# Fitting a helical minibinder to a phosphoesterase

This site on a phosphoesterase poses a mixed chemical problem. Acidic and basic side chains lie among nonpolar patches, so a binder has to cover hydrocarbon surface while offering partners to the charges it shields from water.

Target sequence: MKKIAVMSDTHWSSWDPQRESTAQLISALEAGYDEIWHGGDVVCAEVLEQLEAFCPVVVVKGNCDGGVSRSLPHAVVETIEEVRVAMIHGWDVPLGHTPALVDRFPSDVDIIIHGHTHLRRREEFQGQRDRPVTILNPGSVSSPRGGETAGMAELVVNGREWDYRIIPF

Starting binder, 82 residues: QEAEIRRRTIEWMRRYWRRRIARVFEDEPELREAFRAAFEALVELGRRLELYDEFRERYREFARAFREARREVLRRRARRAQ

Folding the sequences together gives this model.
């Protein structure tokens, strides 16, 4: 069983434990996770270093990631136990056209995580696929939109089975 | 497509860890060299796409060892400052 902290769009210029959203994230991460998956717009390299102190970080480049973060990978595809998980920030893909988004990844991907919109998303898509793919966005840790709360998400993978839930701050 | 994504992930990891190891172990040349060499061996493993899952498992072990060594370096610095 693997327990994944899923987050995105932190947009912090520094790691400041006195900032409310940072303190809330630290508190949530004390539950213990095997990995952190960050959907981009980390902005500050210090944030990556502080997150890595909790557990290994998988991260992609967002549209606001410059400086030393400019070299972040555009996308990732990994296998967690028996579940294939992809992640991309989403600033340069057709987030509003689900078939085109899905076509950007191998056909055996089960989950696509993205950020960018600062809005939570959970959408299942099948099209011509034998198995559905699920598109997820955890929203923003610090600057949610659409009247949502700040937060992160938890992805638990156990073999082929997985569960995903929002952890609001 | 997947091969290209994996290659770019490894490229980023190489840049990140080279800088991170140098900074964290700037006063610890033996640890700096040990972690640098261990990470370069991981890069060689990860370049073999058929070995990517093994690379990821060994990367997790490397990252855990790095975190433990960093904590020890910070404790040594705190003791010297007393």
């Amino acid at each position: 069983m693997k327990k994944i902290a899923v987050m995105s769009d932190t947009h912090w210029s520094s790691w400041d434990p006195q900032r409310e959203s940072t303190a809330q994230l630290i508190s949530a991460l004390e539950a213990g996770y095997d990995e952190i998956w960050h959907g981009g717009d980390v902005v500050c390299a210090e944030v990556l270093e502080q997150l890595e102190a909790f557990c290994p970080v998988v991260v992609v480049k967002g549209n606001c990631d410059g400086g030393v973060s400019r070299s972040l990978p555009h996308a990732v595809v990994e296998t967690i136990e028996e579940v294939r998980v992809a992640m991309i920030h989403g600033w340069d893909v057709p987030l509003g056209h689900t078939p085109a988004l899905v076509d950007r990844f191998p056909s055996d991907v089960d989950i696509i995580i993205h950020g960018h919109t600062h809005l939570r998303r959970r959408e299942e898509f099948q099209g011509q696929r034998d198995r559905p793919v699920t598109i997820l966005n955890p929203g923003s840790v610090s600057s949610p939109r659409g009247g949502e709360t700040a937060g992160m998400a938890e992805l638990v993978v156990n073999g082929r089975e997985w569960d995903y839930r929002i952890i609001p701050f | 497509q997947e091969a290209e994504i994996r290659r770019r992930t490894i490229e980023w990891m190489r840049r990140y860890w080279r800088r991170r190891i140098a900074r964290v172990f700037e006063d610890e040349p033996e640890l700096r060299e040990a972690f640098r060499a261990a990470f370069e061996a991981l890069v060689e493993l990860g370049r073999r796409l058929e070995l990517y899952d093994e690379f990821r498992e060994r990367y997790r072990e490397f990252a855990r060892a790095f975190r433990e060594a960093r904590r020890e370096v910070l404790r040594r610095r705190a003791r010297r400052a007393q």

All structures and outcomes here are computed, and none comes from an experiment. Each round makes one or two substitutions in the parent, the best design so far, and is judged against it.

## Round 1: E2M

Binder E2, at the start of helix 1, forms a salt bridge with target R84 and rests against P106, close to the like-charged D108. Can methionine take its place?

The substitution is predicted to be very harmful, and no reliable binding pose emerges. Methionine could cover proline, but it offers R84 no charge, which may explain the loss.

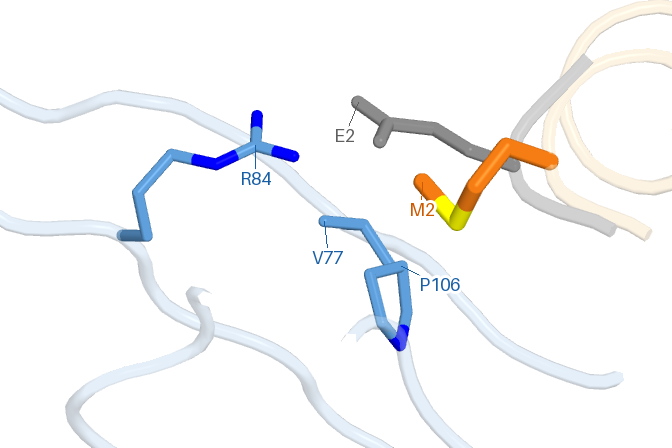
E2M overlaid on the parent's pose near target V77, R84 and P106, with the old side chain gray, the new one orange and target residues blue. Dashes in these pictures mark polar contacts in a single prediction; only those that persist from model to model count as bonds in the text.

## Round 2: E2R

Binder E2 has both target R84 and D108 as neighbors. What happens when its charge is reversed?

The reversal is computed to be strongly unfavorable, leaving the binder's placement uncertain. Any attraction to D108 apparently cannot make up for replacing a salt bridge to R84 with repulsion.

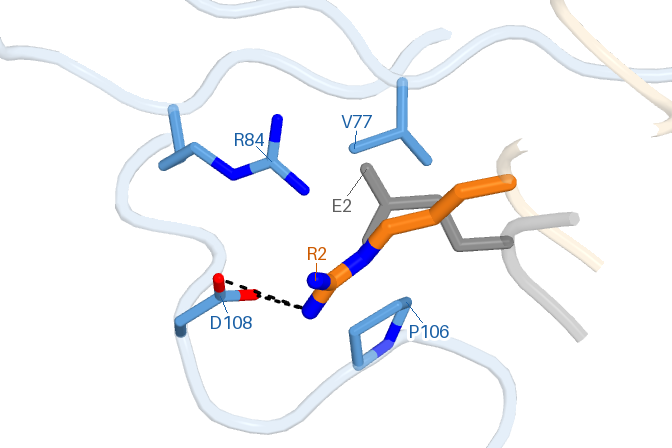
E2R beside target V77, R84, P106 and D108.

## Round 3: Q1I and E2A

Binder Q1 hydrogen-bonds to the backbone of target R104, next to the E2 salt bridge. How does the tip fare with isoleucine and alanine?

Together they are predicted to be very harmful, with no dependable pose. Neither new side chain can form polar contacts. Losing E2 might suffice, so the effect of Q1I alone is unknown.

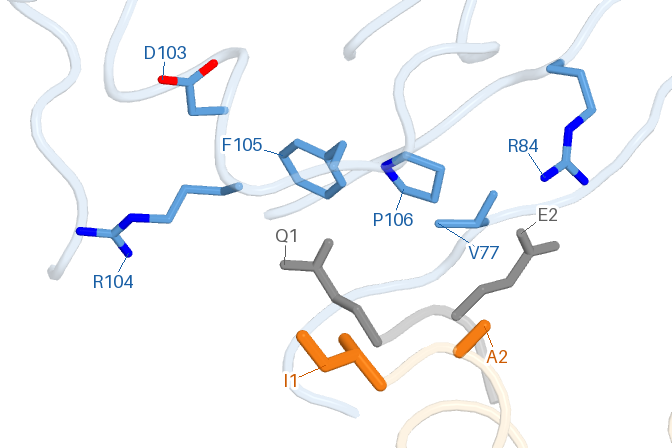
Q1I and E2A overlaid on the parent's pose near target V77, R84, R104 and P106.

## Round 4: R23Y

Binder R23, further along helix 1, makes a salt bridge with target E49. What does tyrosine do here?

It is computed to be highly unfavorable, and the model cannot place the binder with confidence. A neutral, rigid ring probably suits this acidic spot less well than a flexible cation.

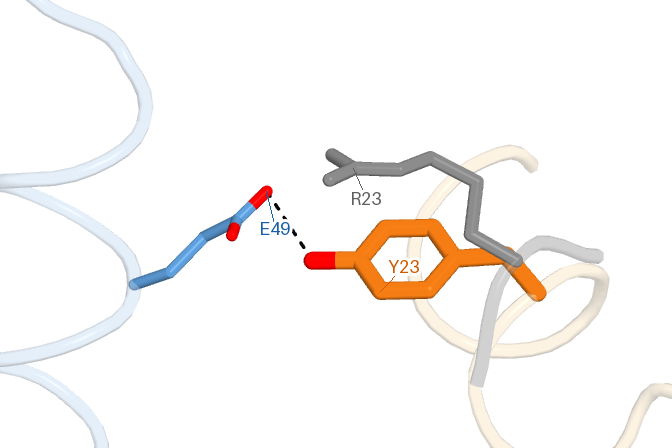
R23Y beside target E49.

## Round 5: E2N

Asparagine is polar, but shorter than glutamate and uncharged. Can it stand in for binder E2 opposite target R84?

This substitution is predicted to be very harmful and yields no convincing pose. Across the replacements at position 2, the common loss is the carboxylate, suggesting that polarity alone is insufficient.

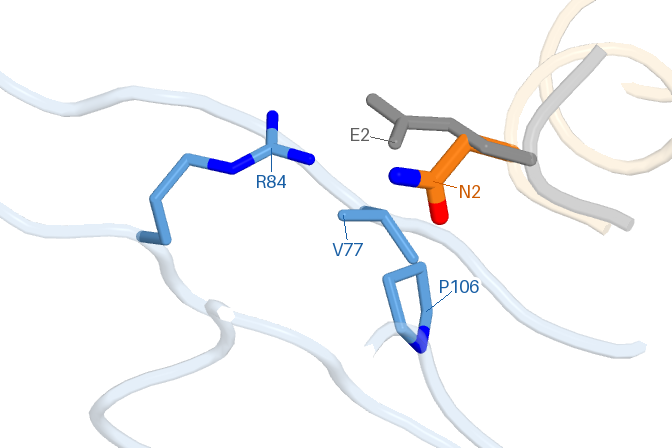
E2N overlaid on the parent's pose near target V77, R84 and P106.

## Round 6: W17K

Binder W17, in helix 1, lays its ring against target E52. What follows from exchanging it for lysine?

The exchange is computed to be favorable, and W17K enters the parent. K17 forms a salt bridge with target E52, likely a better match for a carboxylate than the ring provides. Other contacts appear too: binder W12 and Y16 pack against target L48, and Y16 hydrogen-bonds to E52.

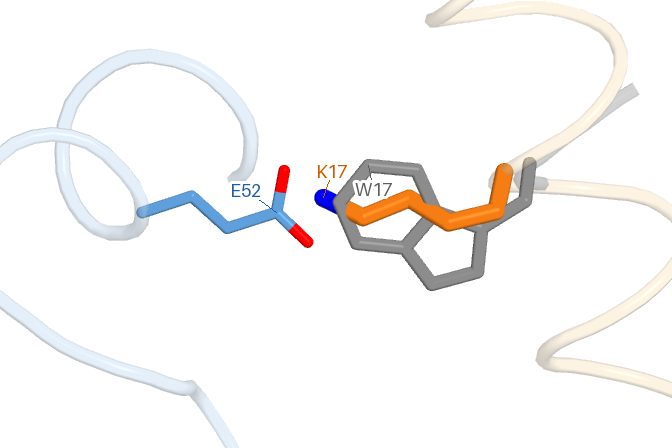
W17K beside target E52.

## Round 7: T9N and V24A

In helix 1, binder T9 only grazes target P73, A75, V76 and E78, while binder V24 has no lasting target contact. What is the effect of asparagine at 9 and alanine at 24?

The pair is predicted to be very harmful, and no reliable pose remains. Such sparse contacts do not explain the result, and the two effects cannot be separated.

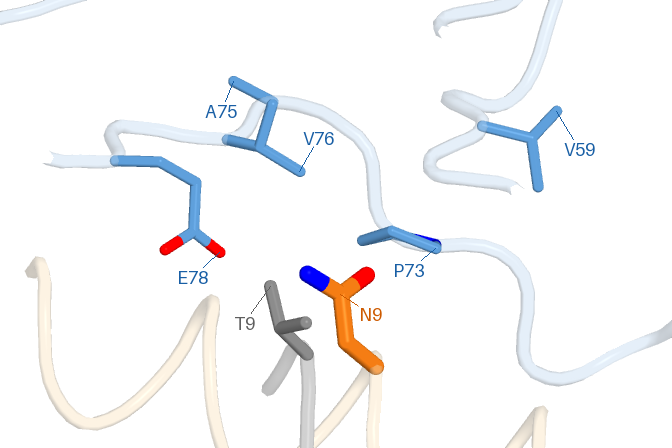
T9N near target V59, P73, A75, V76 and E78.

## Round 8: R60E

Binder R60, in helix 3, forms a salt bridge with target E35 but sits near the positive target K2. How does glutamate fare between them?

Glutamate is computed to be strongly unfavorable, with the docking left unresolved. It could attract K2, but losing the bridge and facing E35 with a like charge probably costs more.

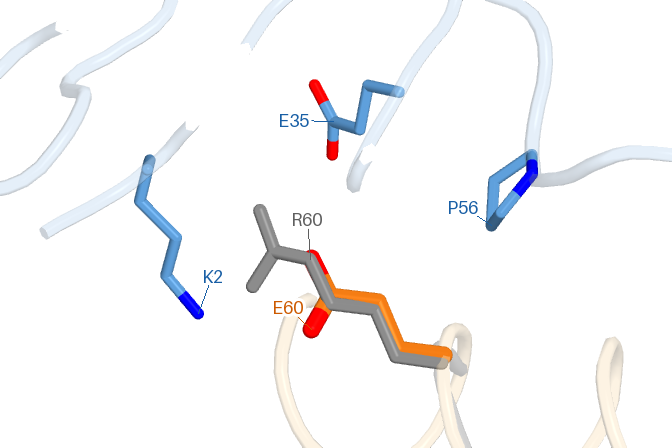
R60E overlaid on the parent's pose near target K2, E35 and P56.

## Round 9: T9H

Binder T9 lies just within reach of target P73, A75, V76 and E78. What does histidine make of this space?

The predicted effect is very harmful, with no trustworthy pose. Histidine, like asparagine, may fit poorly beside this largely nonpolar patch, though threonine's faint contacts leave the cause unclear.

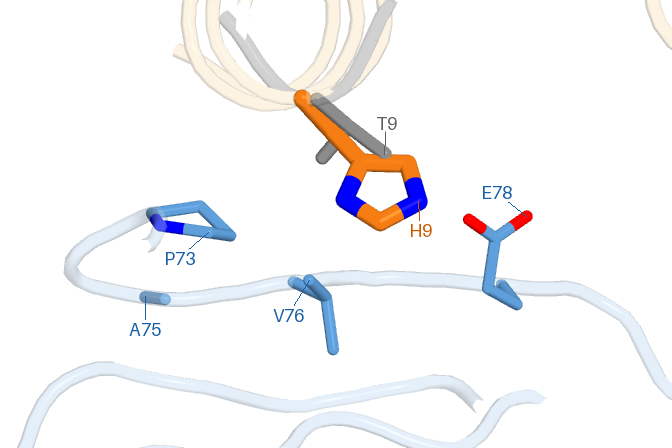
T9H near target P73, A75, V76 and E78.

## Round 10: Y16K

Binder Y16 lies against target L48, E49 and E52 and hydrogen-bonds to E52. With two acids nearby, how does lysine compare?

Lysine is computed to be highly unfavorable, and the binder has no well-defined placement. The ring probably supplies a broad packing surface that a slender, charged chain cannot replace.

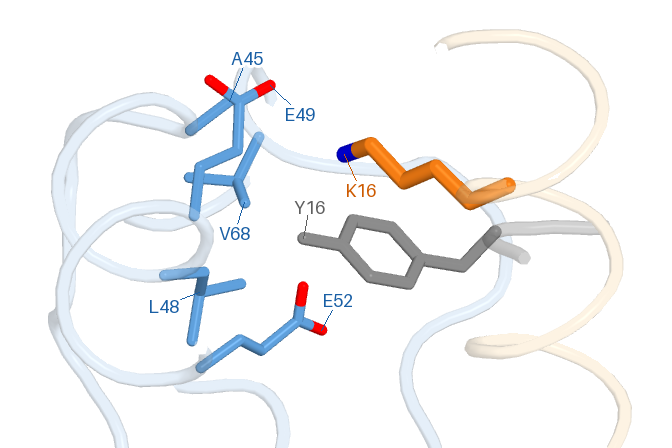
Y16K near target A45, L48, E49, E52 and V68.

## Round 11: R6G and R20E

Binder R6 hydrogen-bonds to the backbone of target V77, near the like-charged R84. Binder R20 packs against target E49 and forms salt bridges with E49 and E52. What do glycine and glutamate do in their places?

The combination is predicted to be very harmful, giving no credible pose. Glycine may loosen the helix, and glutamate would face two acids, but either substitution could be responsible.

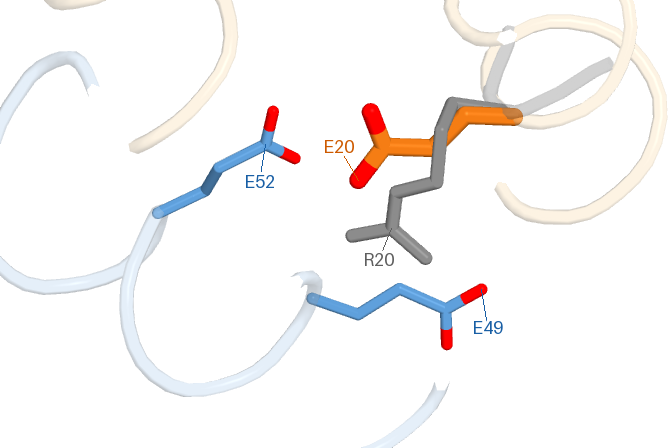
R20E overlaid on the parent's pose near target E49 and E52.

## Round 12: R60K

Lysine keeps the charge with which binder R60 engages target E35. Are the two interchangeable here?

R60K is computed to be strongly unfavorable, with no settled pose. Since both lysine and glutamate fare badly, the position may depend on arginine's reach or its broad hydrogen-bonding group as well as its charge.

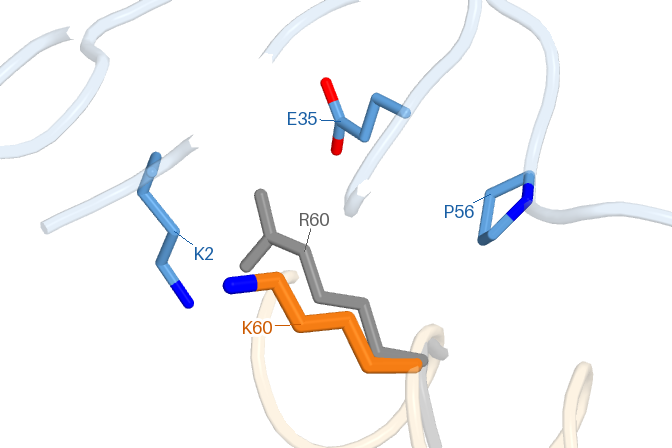
R60K overlaid on the parent's pose near target K2, E35 and P56.

## Round 13: R20K

Binder R20 spans target E49 and E52. What changes when lysine supplies the positive charge?

The model loses any dependable pose, and the substitution is predicted to be very harmful. Arginine's forked guanidinium group may link the two acids in a way that a single ammonium group cannot.

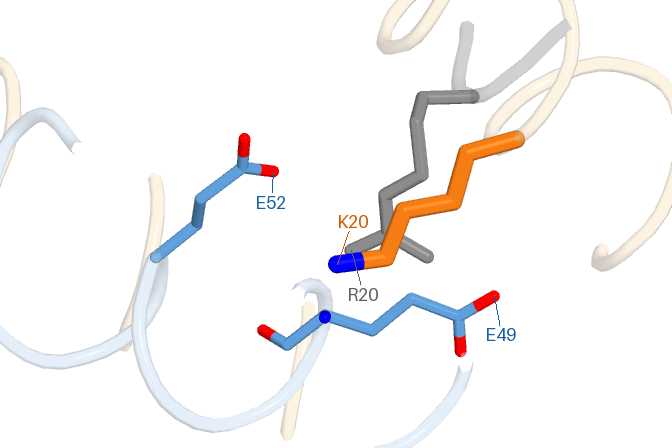
R20K beside target E49 and E52.

## Round 14: R15E and R23K

In the current parent, binder R15 only brushes target S71, and binder R23 now makes little contact with target E49. How do glutamate at 15 and lysine at 23 fare together?

The pair is predicted to be helpful, and both join W17K in the parent. E15 hydrogen-bonds to target S71 and K23 forms a salt bridge with E49, although binder Y16 loses its packing on target L48. Turning marginal contacts into definite polar ones plausibly explains the gain, but neither substitution can be credited alone.

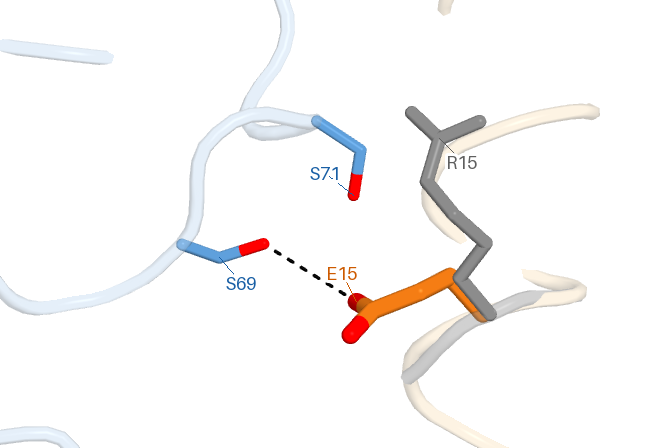
R15E near target S69 and S71.

## Round 15: R56S

Binder R56, in helix 3, lies along target E78 and forms a salt bridge with it. What is the effect of serine?

Serine is computed to be highly unfavorable, and no clear binding mode survives. Short and neutral, it probably gives up both the packing and the charge pairing.

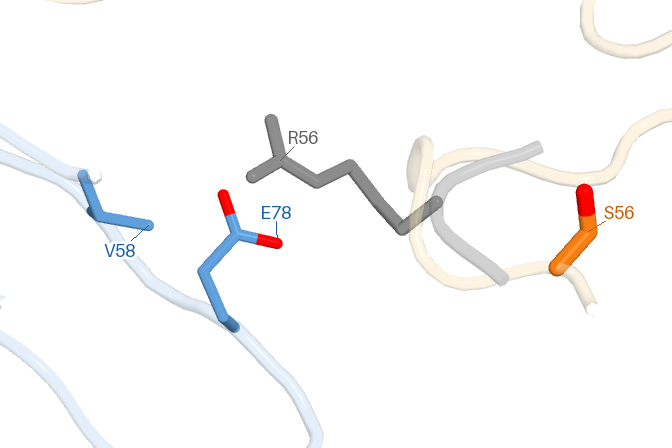
R56S overlaid on the parent's pose near target V58 and E78.

## Round 16: Y16F

Binder Y16 now packs against target E52 and hydrogen-bonds to it. What happens when its hydroxyl is removed?

Phenylalanine is computed to be favorable and is carried forward. The hydrogen bond goes, but F16 packs against target L48, E49 and E52. Set beside Y16K, this suggests that the ring is what matters, and that it may settle against L48 more easily without the hydroxyl.

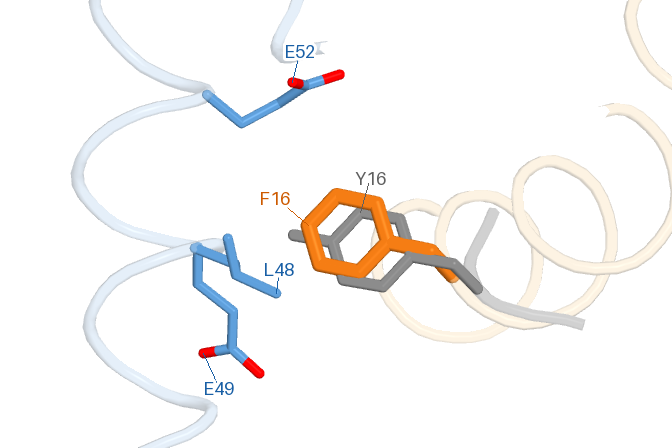
Y16F beside target L48, E49 and E52.

## Round 17: R67Y

Binder R67, in helix 3, rests on target A53 and C55 without a salt bridge. How does tyrosine suit this contact?

It is predicted to be harmful, though less so than the earlier setbacks, and the parent stays. Y67 only skims target A53, and the distant hydrogen bond from binder Q1 to target R104 disappears. Arginine's flexible chain may follow this surface better than a rigid ring.

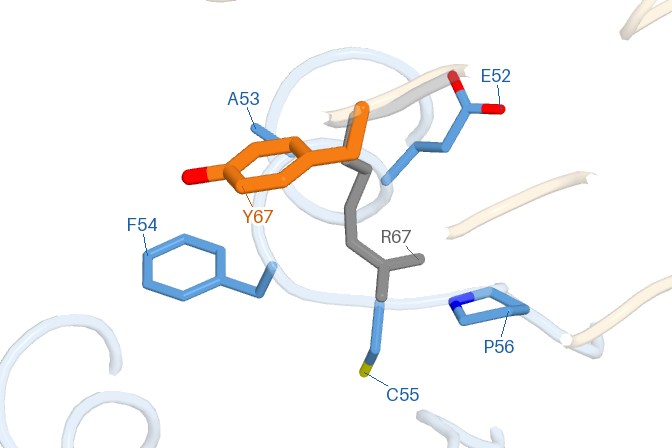
R67Y near target E52, A53, F54, C55 and P56.

## Round 18: I10V

Binder I10, in helix 1, makes no persistent contact with the target. Does shortening it to valine matter?

The substitution is predicted to be harmless but brings no clear gain, so the parent keeps I10. V10 likewise stays off the target, which probably explains the similar result, although binder E15 loses a hydrogen bond to target S69.

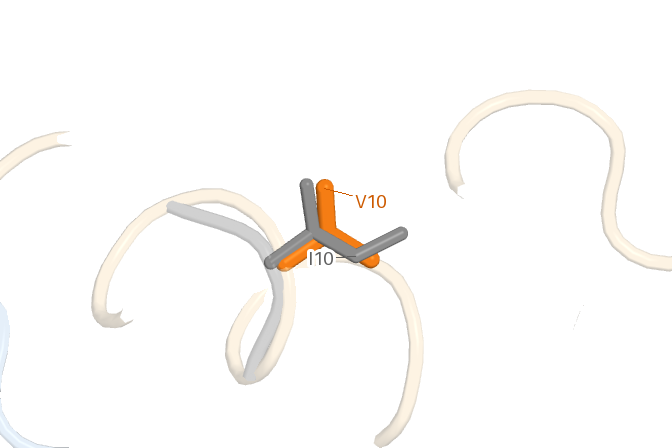
I10V, with no target residue close enough to be drawn.

## What this target wants from a binder

The best design carries R15E, Y16F, W17K and R23K. It is computed to be far more favorable than the start, with a confidently modelled interface.

Its sequence: QEAEIRRRTIEWMREFKRRRIAKVFEDEPELREAFRAAFEALVELGRRLELYDEFRERYREFARAFREARREVLRRRARRAQ

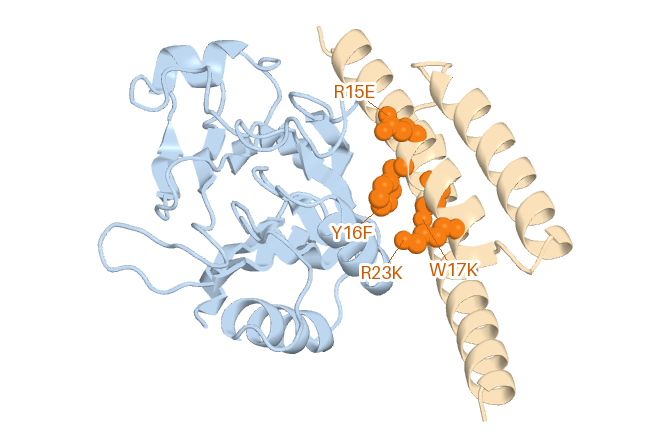
The whole final complex, with the target pale blue, the binder pale orange and the side chains that differ from the start as orange spheres.

The predictions favor positive binder side chains facing the target's acids. In helix 1, K17 pairs with target E52, while R20 and K23 pair with E49. In helix 3, R56 pairs with target E78 and R60 with E35. Arginine is preferred over lysine at 20 and 60. Glutamate is favored at binder position 2, opposite target R84. Binder E15, tested only together with K23, hydrogen-bonds to target S69 and S71.

For packing, the predictions favor phenylalanine at binder position 16, over target L48, and arginine at 67, over A53 and C55. Binder I5 covers target A75 through V77, and W12 covers a patch including L48, V59, L72 and P73. Binder Y52 hydrogen-bonds to target E78, and E57 pairs with K2. These four binder residues are never varied, so their preferences are untested.

The predictions argue against removing or reversing paired charges, putting lysine at 16, or placing tyrosine at 23 or 67. They also favor keeping threonine at 9, where even a light contact does not leave room for histidine to be tolerated.